The target is the surface composition regulator from Enterobacterales.

Target sequence: MINFEKIILEYSEQYTDFAASTIAFMESQEKKIDADEISRRIPQEKRPFFNERLGHYRDIYRPQQ

Starting nanobody, with both chains numbered sequentially: QVQLQESGGGLVQAGGSLRLSCAASGTIDSIFLMGWYRQAPGKEREFVAAIFQGGGTLYADSVKGRFTISRDNAKNTVYLQMNSLKPEDTAVYYCAVEVLEDDSRYLVDYWGQGTQVTVSS

Predicted complex (target, then binder):
Amino acid sequence: MINFEKIILEYSEQYTDFAASTIAFMESQEKKIDADEISRRIPQEKRPFFNERLGHYRDIYRPQQ
Amino acid sequence: QVQLQESGGGLVQAGGSLRLSCAASGTIDSIFLMGWYRQAPGKEREFVAAIFQGGGTLYADSVKGRFTISRDNAKNTVYLQMNSLKPEDTAVYYCAVEVLEDDSRYLVDYWGQGTQVTVSS
């Protein structure tokens, strides 16, 4: 079984940023992806950074409303 | 259900190049992350490279500058270009993907069968 948590532990800032960008992009495509589930994979000390990046990318990809 | 088909392994002399491919098929809505791990005899499986749907890439320090990961989203295929190969790159290389399946909100992990890469001195 692949363990993407090992990637998170070794490359957490890059992984966190790219994961946030990918989530926001998929949300803009109306995919049913669960951002909270992915956030729980992020180390606890990195979650504020993840949330900040997710908000940033959501603003970039935000559908017009 | 998702199936992975790996190809491109083989025997090569040190300094040579190989290109690995992995095609994903099945009930795929989108592929969040695609990547490669490797395992040499008697060693733990180690991360090699990964690429996100949005194009962000990660590399293990041991392969940075020599290996390049890429993906073709239309074909659901990931590639690993391996240049300047060394005997220590000898391993079974495994494709791995994190997939959002049809009608799912959760990511599911799938592994390939592995392809042997042997780098001779």

All structures and binding effects described here come from computation, and none is an experimental finding.

## Variant 1: positions 33 and 54

The binder receives p.Leu33Phe in CDR1 and p.Gly54Tyr in CDR2. Leu33 rests on target Phe4, while Gly54 only grazes target Thr22. The variant is a much poorer predicted binder than the starting design, which remains the template. Phe33 moves to target Ile7 and Tyr54 reaches target Phe25, but binder Phe32 loses target Ile33 and Ile38. The added rings may disturb neighboring packing.

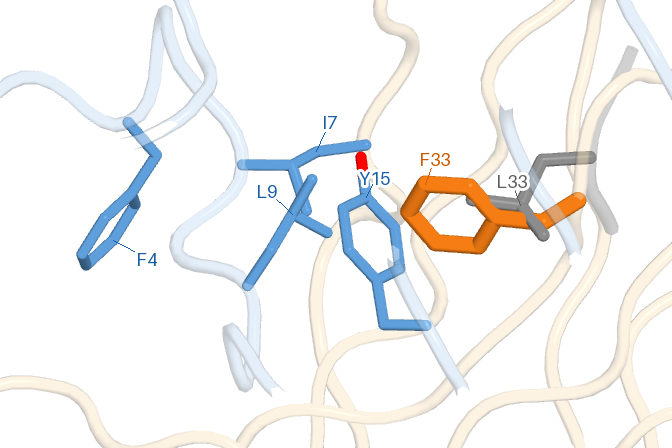
p.Leu33Phe near target Phe4, Ile7 and Tyr15, with the old side chain gray, the new one orange and target residues blue. The close-ups each come from a single predicted structure, whose polar contacts are dashed; some don't hold up in repeat predictions, and the text doesn't count them.

## Variant 2: positions 56 and 100

This variant combines p.Gly56Asp in CDR2, where glycine skims target Phe18, with p.Leu100Phe in CDR3, where leucine contacts target Met26. The pair is computed to be strongly unfavorable. No reliable complex emerges, so the new contacts are unknown. Either a charge beside an aromatic surface or extra bulk in CDR3 could be responsible.

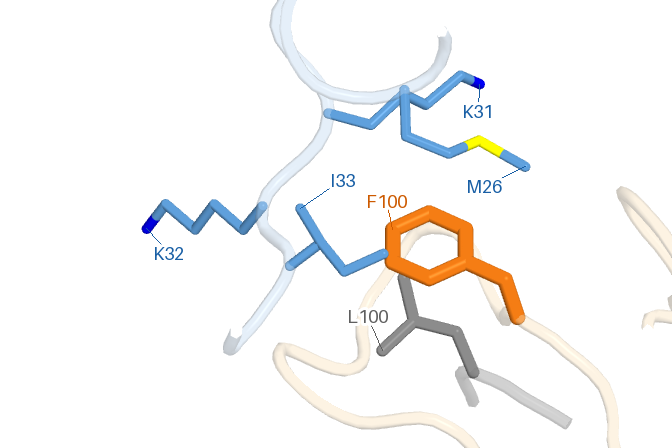
p.Leu100Phe with target Met26, Lys31, Lys32 and Ile33.

## Variant 3: positions 52 and 107

In the template, Phe52 of CDR2 lies against target Tyr15, Phe18 and Ala19, and Leu107 of CDR3 against target Ile38. Introducing p.Phe52Tyr and p.Leu107Thr gives a far poorer predicted binder whose placement is uncertain. Both replacements bring a hydroxyl to a largely nonpolar contact, where shedding water is probably costly.

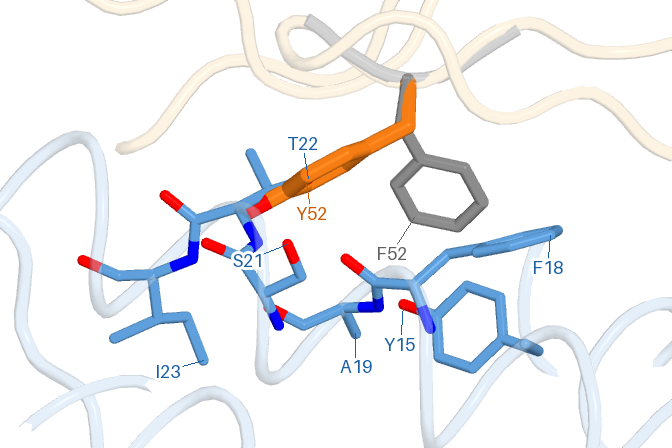
p.Phe52Tyr overlaid on the template pose, near target Tyr15, Phe18 and Ala19.

## Variant 4: position 32

The single replacement p.Phe32Gln alters a CDR1 residue that nestles among target Ala19, Thr22, Ile23, Met26, Ile33 and Ile38. It is computed to be highly unfavorable, and no dependable binding arrangement is found. A flexible, polar amide is probably a poor substitute for a ring in this hydrophobic patch.

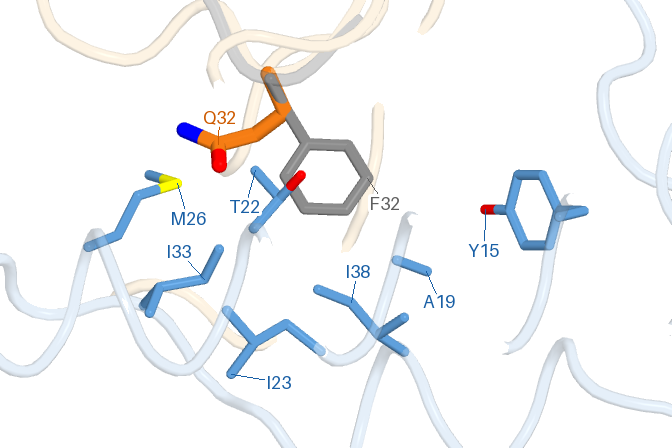
p.Phe32Gln overlaid on the template pose, among target Ala19, Thr22, Ile23, Met26, Ile33 and Ile38.

## Variant 5: positions 107 and 109

CDR3 receives p.Leu107Asp and p.Asp109Met. Leu107 touches target Ile38, and Asp109 touches target Ile2 and Phe4. The result is a much poorer predicted binder with no well-defined pose. A carboxylate against isoleucine is a plausible cause, although the methionine may contribute.

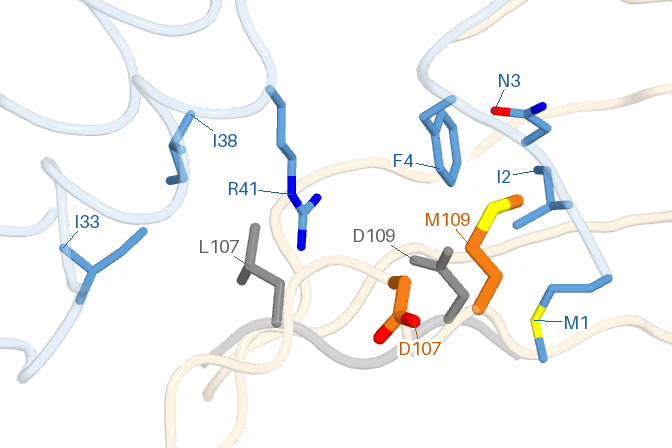
p.Leu107Asp and p.Asp109Met overlaid on the template pose, near target Ile2, Phe4, Ile38 and Arg41.

## Variant 6: positions 29 and 107

Here p.Asp29Tyr replaces a CDR1 residue that forms a salt bridge with target Lys31, and p.Leu107Phe replaces the leucine against target Ile38. The variant is a better predicted binder and becomes the template, carrying both replacements forward.

Tyr29 lies on target Thr22 and Met26, while Phe107 keeps target Ile38 and adds Arg41. The binder shifts: its Phe32 trades target Ile23, Met26 and Ile33 for Tyr15 and Phe18, and its Leu33 gains target Ile7. Broader aromatic packing may outweigh the lost salt bridge, but neither replacement can be credited alone.

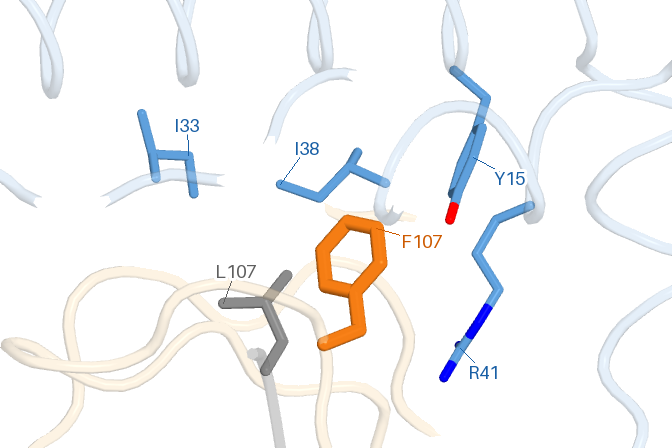
p.Leu107Phe with target Tyr15, Ile33, Ile38 and Arg41.

## Variant 7: positions 30 and 56

The replacements are p.Ser30Ile in CDR1 and p.Gly56Asn in CDR2. Ser30 makes only slight contact with target Phe18, as does Gly56 with target Ile7 and Tyr11. Together they are computed to be favorable, and both enter the template.

Ile30 now sits on target Phe18 and Asn56 on target Tyr11. Elsewhere, binder Asp103 forms a salt bridge with target Lys31, and binder Tyr29 leaves target Thr22. Larger, uncharged side chains appear to fill spare room beside the target's rings.

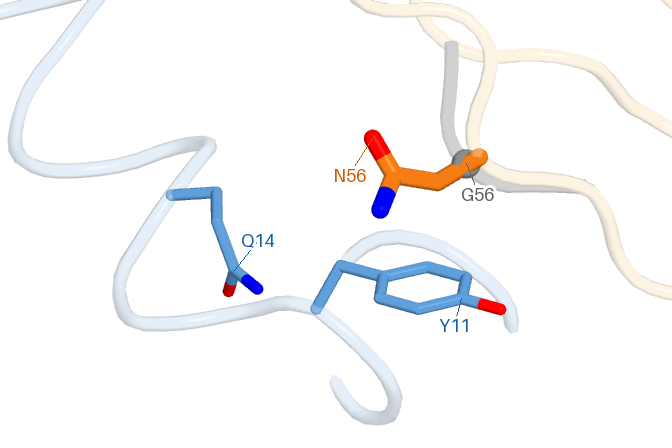
p.Gly56Asn with target Tyr11 and Gln14.

## Variant 8: positions 35 and 107

This variant pairs p.Gly35Tyr in CDR1 with p.Phe107Tyr. Gly35 brushes target Phe4. Phe107 contacts target Ala19, Ile38 and Arg41, and its backbone hydrogen-bonds to that arginine. The outcome is a far poorer predicted binder that cannot be reliably positioned. Position 35 may lack room for a ring, or position 107 may disfavor polar groups, consistent with the threonine and aspartate variants.

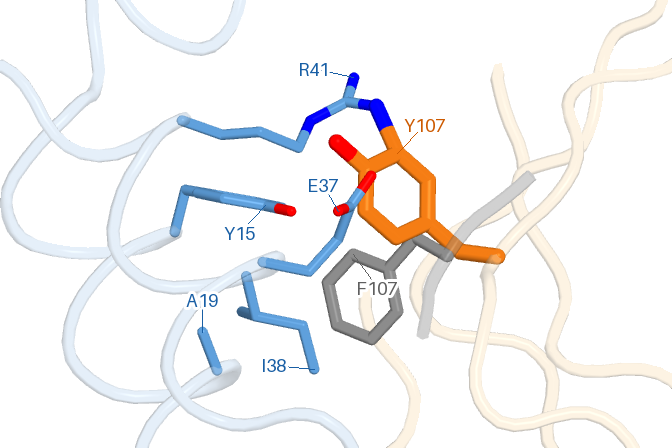
p.Phe107Tyr with target Tyr15, Ala19, Glu37, Ile38 and Arg41.

## Variant 9: positions 33 and 58

Binder Leu33 now fits among target Phe4, Ile7, Ile8 and Tyr15, and Leu58 of CDR2 meets target Lys6, Ile7 and Glu10. The combination of p.Leu33Ile and p.Leu58Phe is computed to be strongly unfavorable. Ile33 retains only target Phe4, while Phe58 contacts target Ile7 and Tyr11. Isoleucine branches closer to the backbone than leucine, so the lost packing suggests that shape matters at position 33, though Phe58 could share the blame.

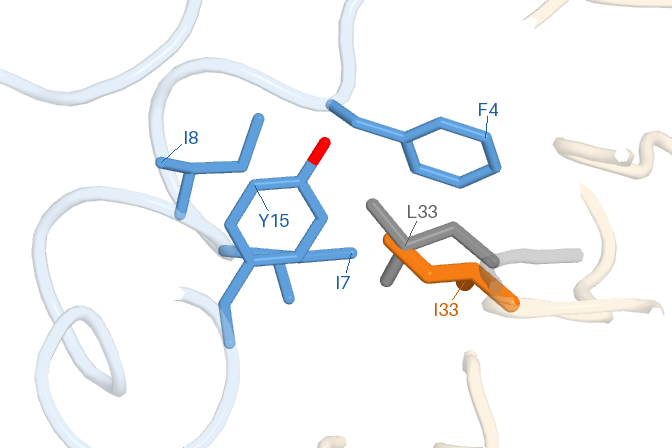
p.Leu33Ile with target Phe4, Ile7, Ile8 and Tyr15.

## Variant 10: position 52

The replacement p.Phe52Tyr is made alone, at a ring that now contacts target Gln14, Tyr15 and Phe18. The variant is a much poorer predicted binder and lacks a credible pose. The hydroxyl is the only difference, which suggests that this site offers it too little space or no hydrogen-bond partner.

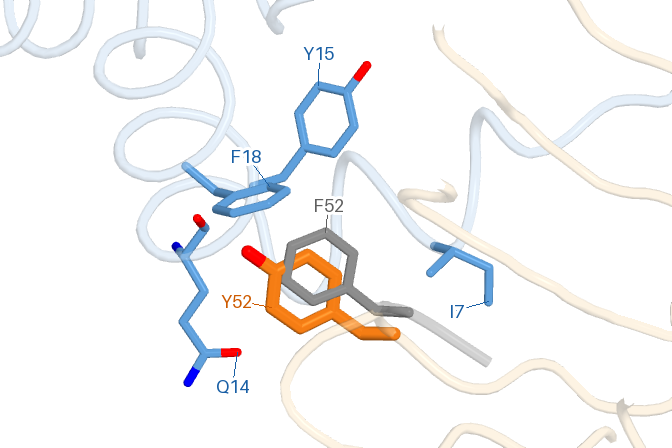
p.Phe52Tyr with target Ile7, Gln14, Tyr15 and Phe18.

## Variant 11: positions 50 and 52

CDR2 receives p.Ala50Gly and p.Phe52Gly. Ala50 touches target Phe4 and Ile7, and Phe52 touches target Gln14, Tyr15 and Phe18. The pair is computed to be unfavorable. The binder repositions, with both glycines only skimming target Phe18. Binder Tyr29 gains a hydrogen bond to the backbone of target Lys32, but binder Ile30 loses target Phe18 and Leu33 loses target Ile7. The new contacts apparently do not make up for the missing nonpolar packing.

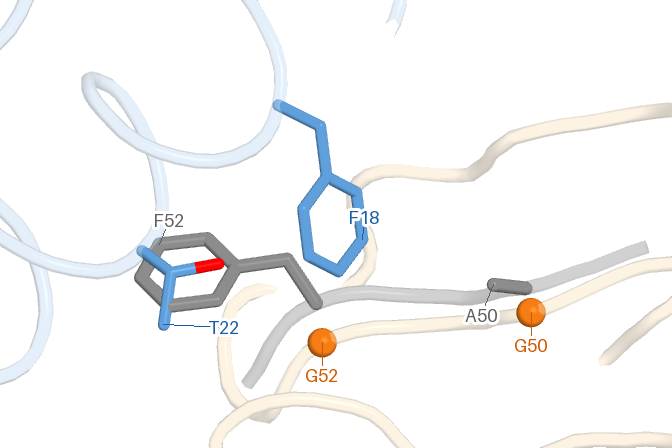
p.Phe52Gly and p.Ala50Gly near target Phe18 and Thr22, with the template overlaid on the new pose.

## Variant 12: positions 32 and 33

The adjacent replacements p.Phe32Tyr and p.Leu33Phe alter CDR1. Phe32 contacts target Tyr15, Phe18, Ala19 and Thr22, and Leu33 contacts target Phe4, Ile7, Ile8 and Tyr15. This is a far poorer predicted binder, for which no trustworthy complex is obtained. Added polarity at position 32 or a misfitting ring at position 33 would each agree with earlier variants.

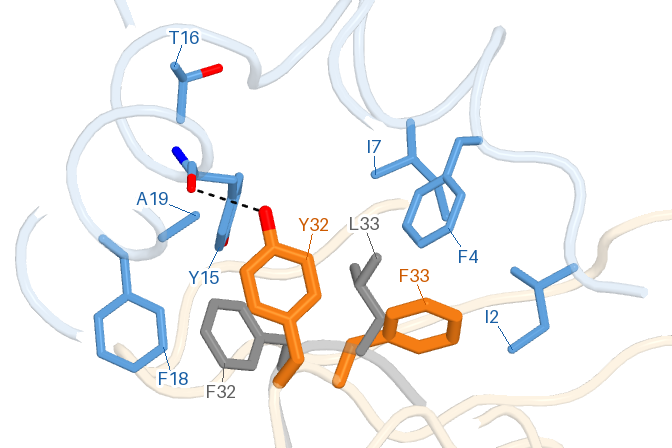
p.Phe32Tyr and p.Leu33Phe near target Phe4, Ile7, Tyr15, Phe18 and Ala19.

## Variant 13: position 105

In CDR3, p.Arg105Pro replaces an arginine that touches target Lys32 and Asp34 and holds the latter through a salt bridge and a backbone-to-backbone hydrogen bond. The replacement is computed to be roughly neutral and is not carried forward. Pro105 rests on target Ile33 and preserves the backbone bond, while the salt bridges from binder positions 103 and 105 disappear. Those charge pairs may contribute little, or the new packing may offset their loss.

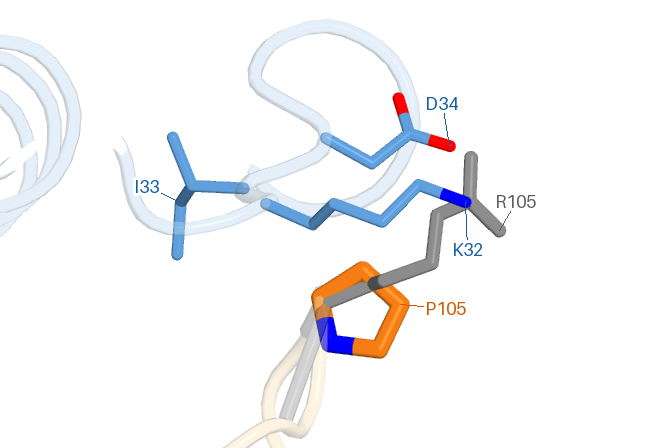
p.Arg105Pro with target Lys32, Ile33 and Asp34.

## Variant 14: position 106

The replacement p.Tyr106Gly removes a CDR3 ring that leans on target Glu37. The variant is a better predicted binder and takes over as the template.

Gly106 only grazes target Ile33, Glu37 and Ile38. Binder Tyr29 gains target Lys31, whose salt bridge with binder Asp103 is lost. Binder Phe107 exchanges target Ala19 for Tyr15 and loses its backbone hydrogen bond to target Arg41. These contacts do not clearly explain the gain, although glycine may let the loop settle more comfortably.

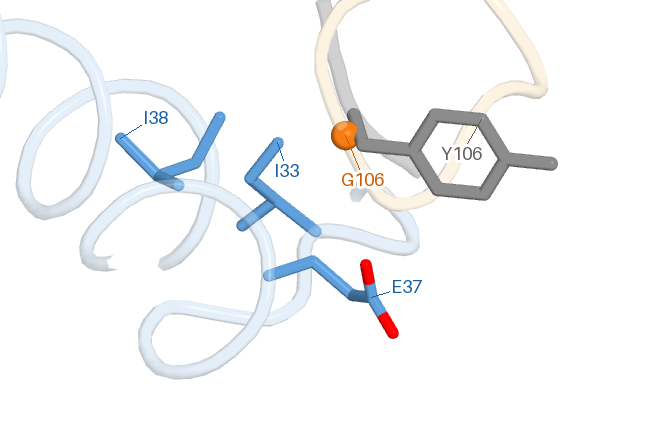
p.Tyr106Gly with target Ile33, Glu37 and Ile38.

## Variant 15: positions 96 and 110

This variant carries p.Ala96Trp and p.Tyr110Leu, both in CDR3. Ala96 touches target Phe4, whereas Tyr110 has no consistent target contact. The pair is computed to be highly unfavorable, leaving the pose unresolved. Tryptophan may overfill the space beside target Phe4, although an indirect effect of Leu110 on the loop is possible.

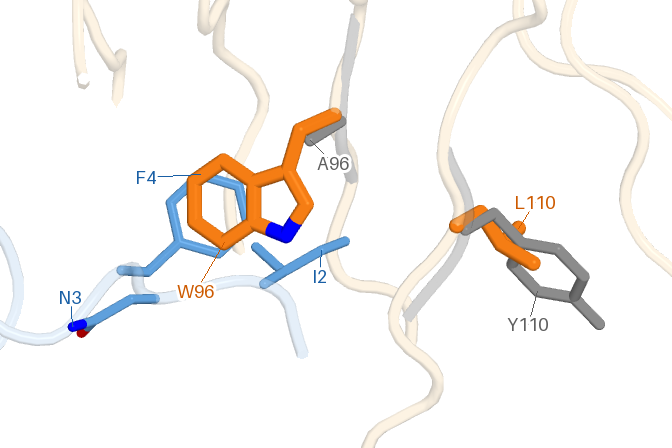
p.Ala96Trp and p.Tyr110Leu overlaid on the template pose, with target Ile2, Asn3 and Phe4.

## Variant 16: positions 50 and 104

Binder Ala50 contacts target Phe4 and Ile7, and Ser104 of CDR3 lightly touches target Lys32 and Ile33. With p.Ala50Pro and p.Ser104Gly, the design is a much poorer predicted binder and has no convincing placement. Proline may distort the strand leading into CDR2, and glycine may loosen CDR3.

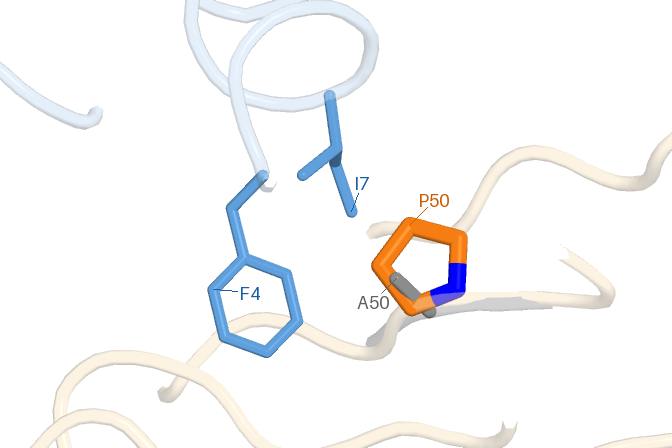
p.Ala50Pro overlaid on the template pose, with target Phe4 and Ile7.

## Variant 17: positions 96 and 106

The replacement p.Ala96Val enlarges the binder residue against target Phe4, and p.Gly106Leu enlarges the one skimming target Ile33, Glu37 and Ile38. The combination is computed to be strongly unfavorable, and no reliable arrangement is found. Crowding at either site would fit the earlier results with Trp96 and Tyr106.

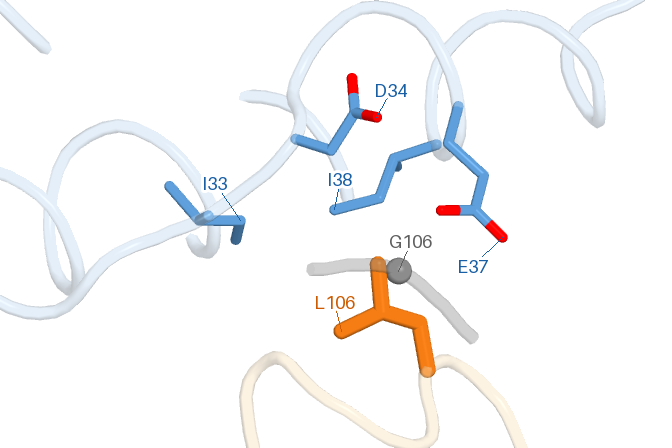
p.Gly106Leu with target Ile33, Asp34, Glu37 and Ile38.

## Variant 18: positions 29 and 98

Here p.Tyr29Arg accompanies p.Glu98Asp in CDR3. Tyr29 contacts target Met26 and Lys31 and hydrogen-bonds to target Gln29. Glu98 contacts target Phe4, hydrogen-bonds to target Tyr15 and forms a salt bridge with target Arg41. The variant is a far poorer predicted binder with an uncertain pose. Arginine may be repelled by target Lys31, and aspartate may be too short to reach both polar partners.

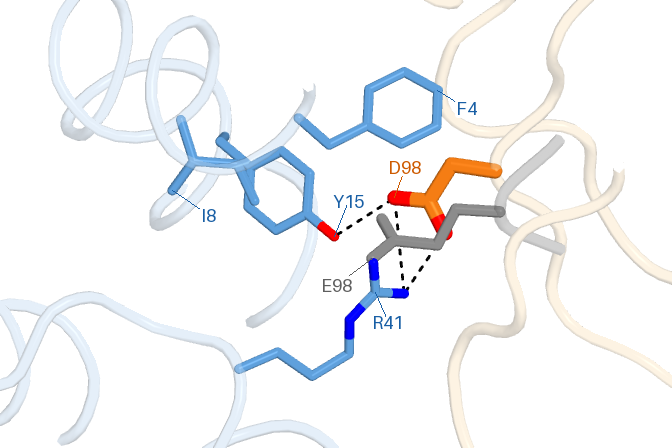
p.Glu98Asp with target Phe4, Ile8, Tyr15 and Arg41.

## Variant 19: positions 29 and 100

The replacements are p.Tyr29Leu, at the ring touching target Met26, Gln29 and Lys31, and p.Leu100Tyr, at a leucine now against target Ile33. They are computed to be highly unfavorable, and the template stands.

Leu29 keeps target Met26 and Lys31 but loses the hydrogen bond. Tyr100 adds target Ile38 and a hydrogen bond to the backbone of target Asp34. However, binder Leu33, Ala50 and Phe52 lose target Tyr15, Phe4 and Phe18, respectively. Local gains may thus come at the expense of central packing.

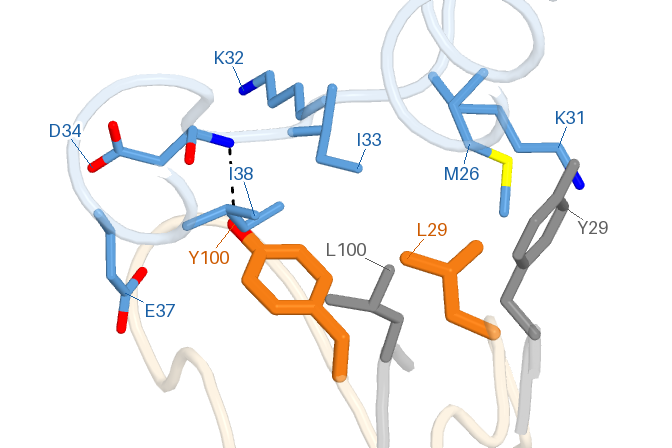
p.Leu100Tyr and p.Tyr29Leu near target Met26, Lys31, Ile33, Asp34 and Ile38.

## Overall result

Variant 14 is the best design and a far better predicted binder than the starting nanobody, with a confidently modelled interface. It carries p.Asp29Tyr, p.Ser30Ile, p.Gly56Asn, p.Tyr106Gly and p.Leu107Phe.

Final sequence: QVQLQESGGGLVQAGGSLRLSCAASGTIYIIFLMGWYRQAPGKEREFVAAIFQGGNTLYADSVKGRFTISRDNAKNTVYLQMNSLKPEDTAVYYCAVEVLEDDSRGFVDYWGQGTQVTVSS

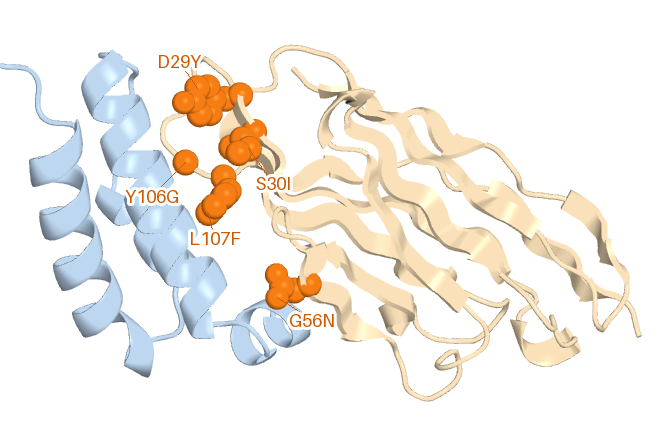
The final complex, with the target pale blue, the binder pale orange and side chains that differ from the start as orange spheres.

The predictions favor closely fitted nonpolar side chains over target Phe4, Ile7, Tyr15, Phe18 and Ile38. On the binder, these are phenylalanines at 32, 52 and 107, Leu33 and Ile30. Tyr29 covers target Met26 and Lys31, Asn56 meets target Tyr11, and Glu98 links target Tyr15 and Arg41. Small residues appear to suit binder positions 50, 96 and 106, while the salt bridges at 103 and 105 seem dispensable.

The clearest replacements to avoid are glutamine at 32 and tyrosine at 52, each computed to be strongly unfavorable alone. With less certainty, because they occur only in pairs, the predictions also disfavor polar side chains at 107, reshaping Leu33, shortening Glu98 and adding bulk at 96 or 100.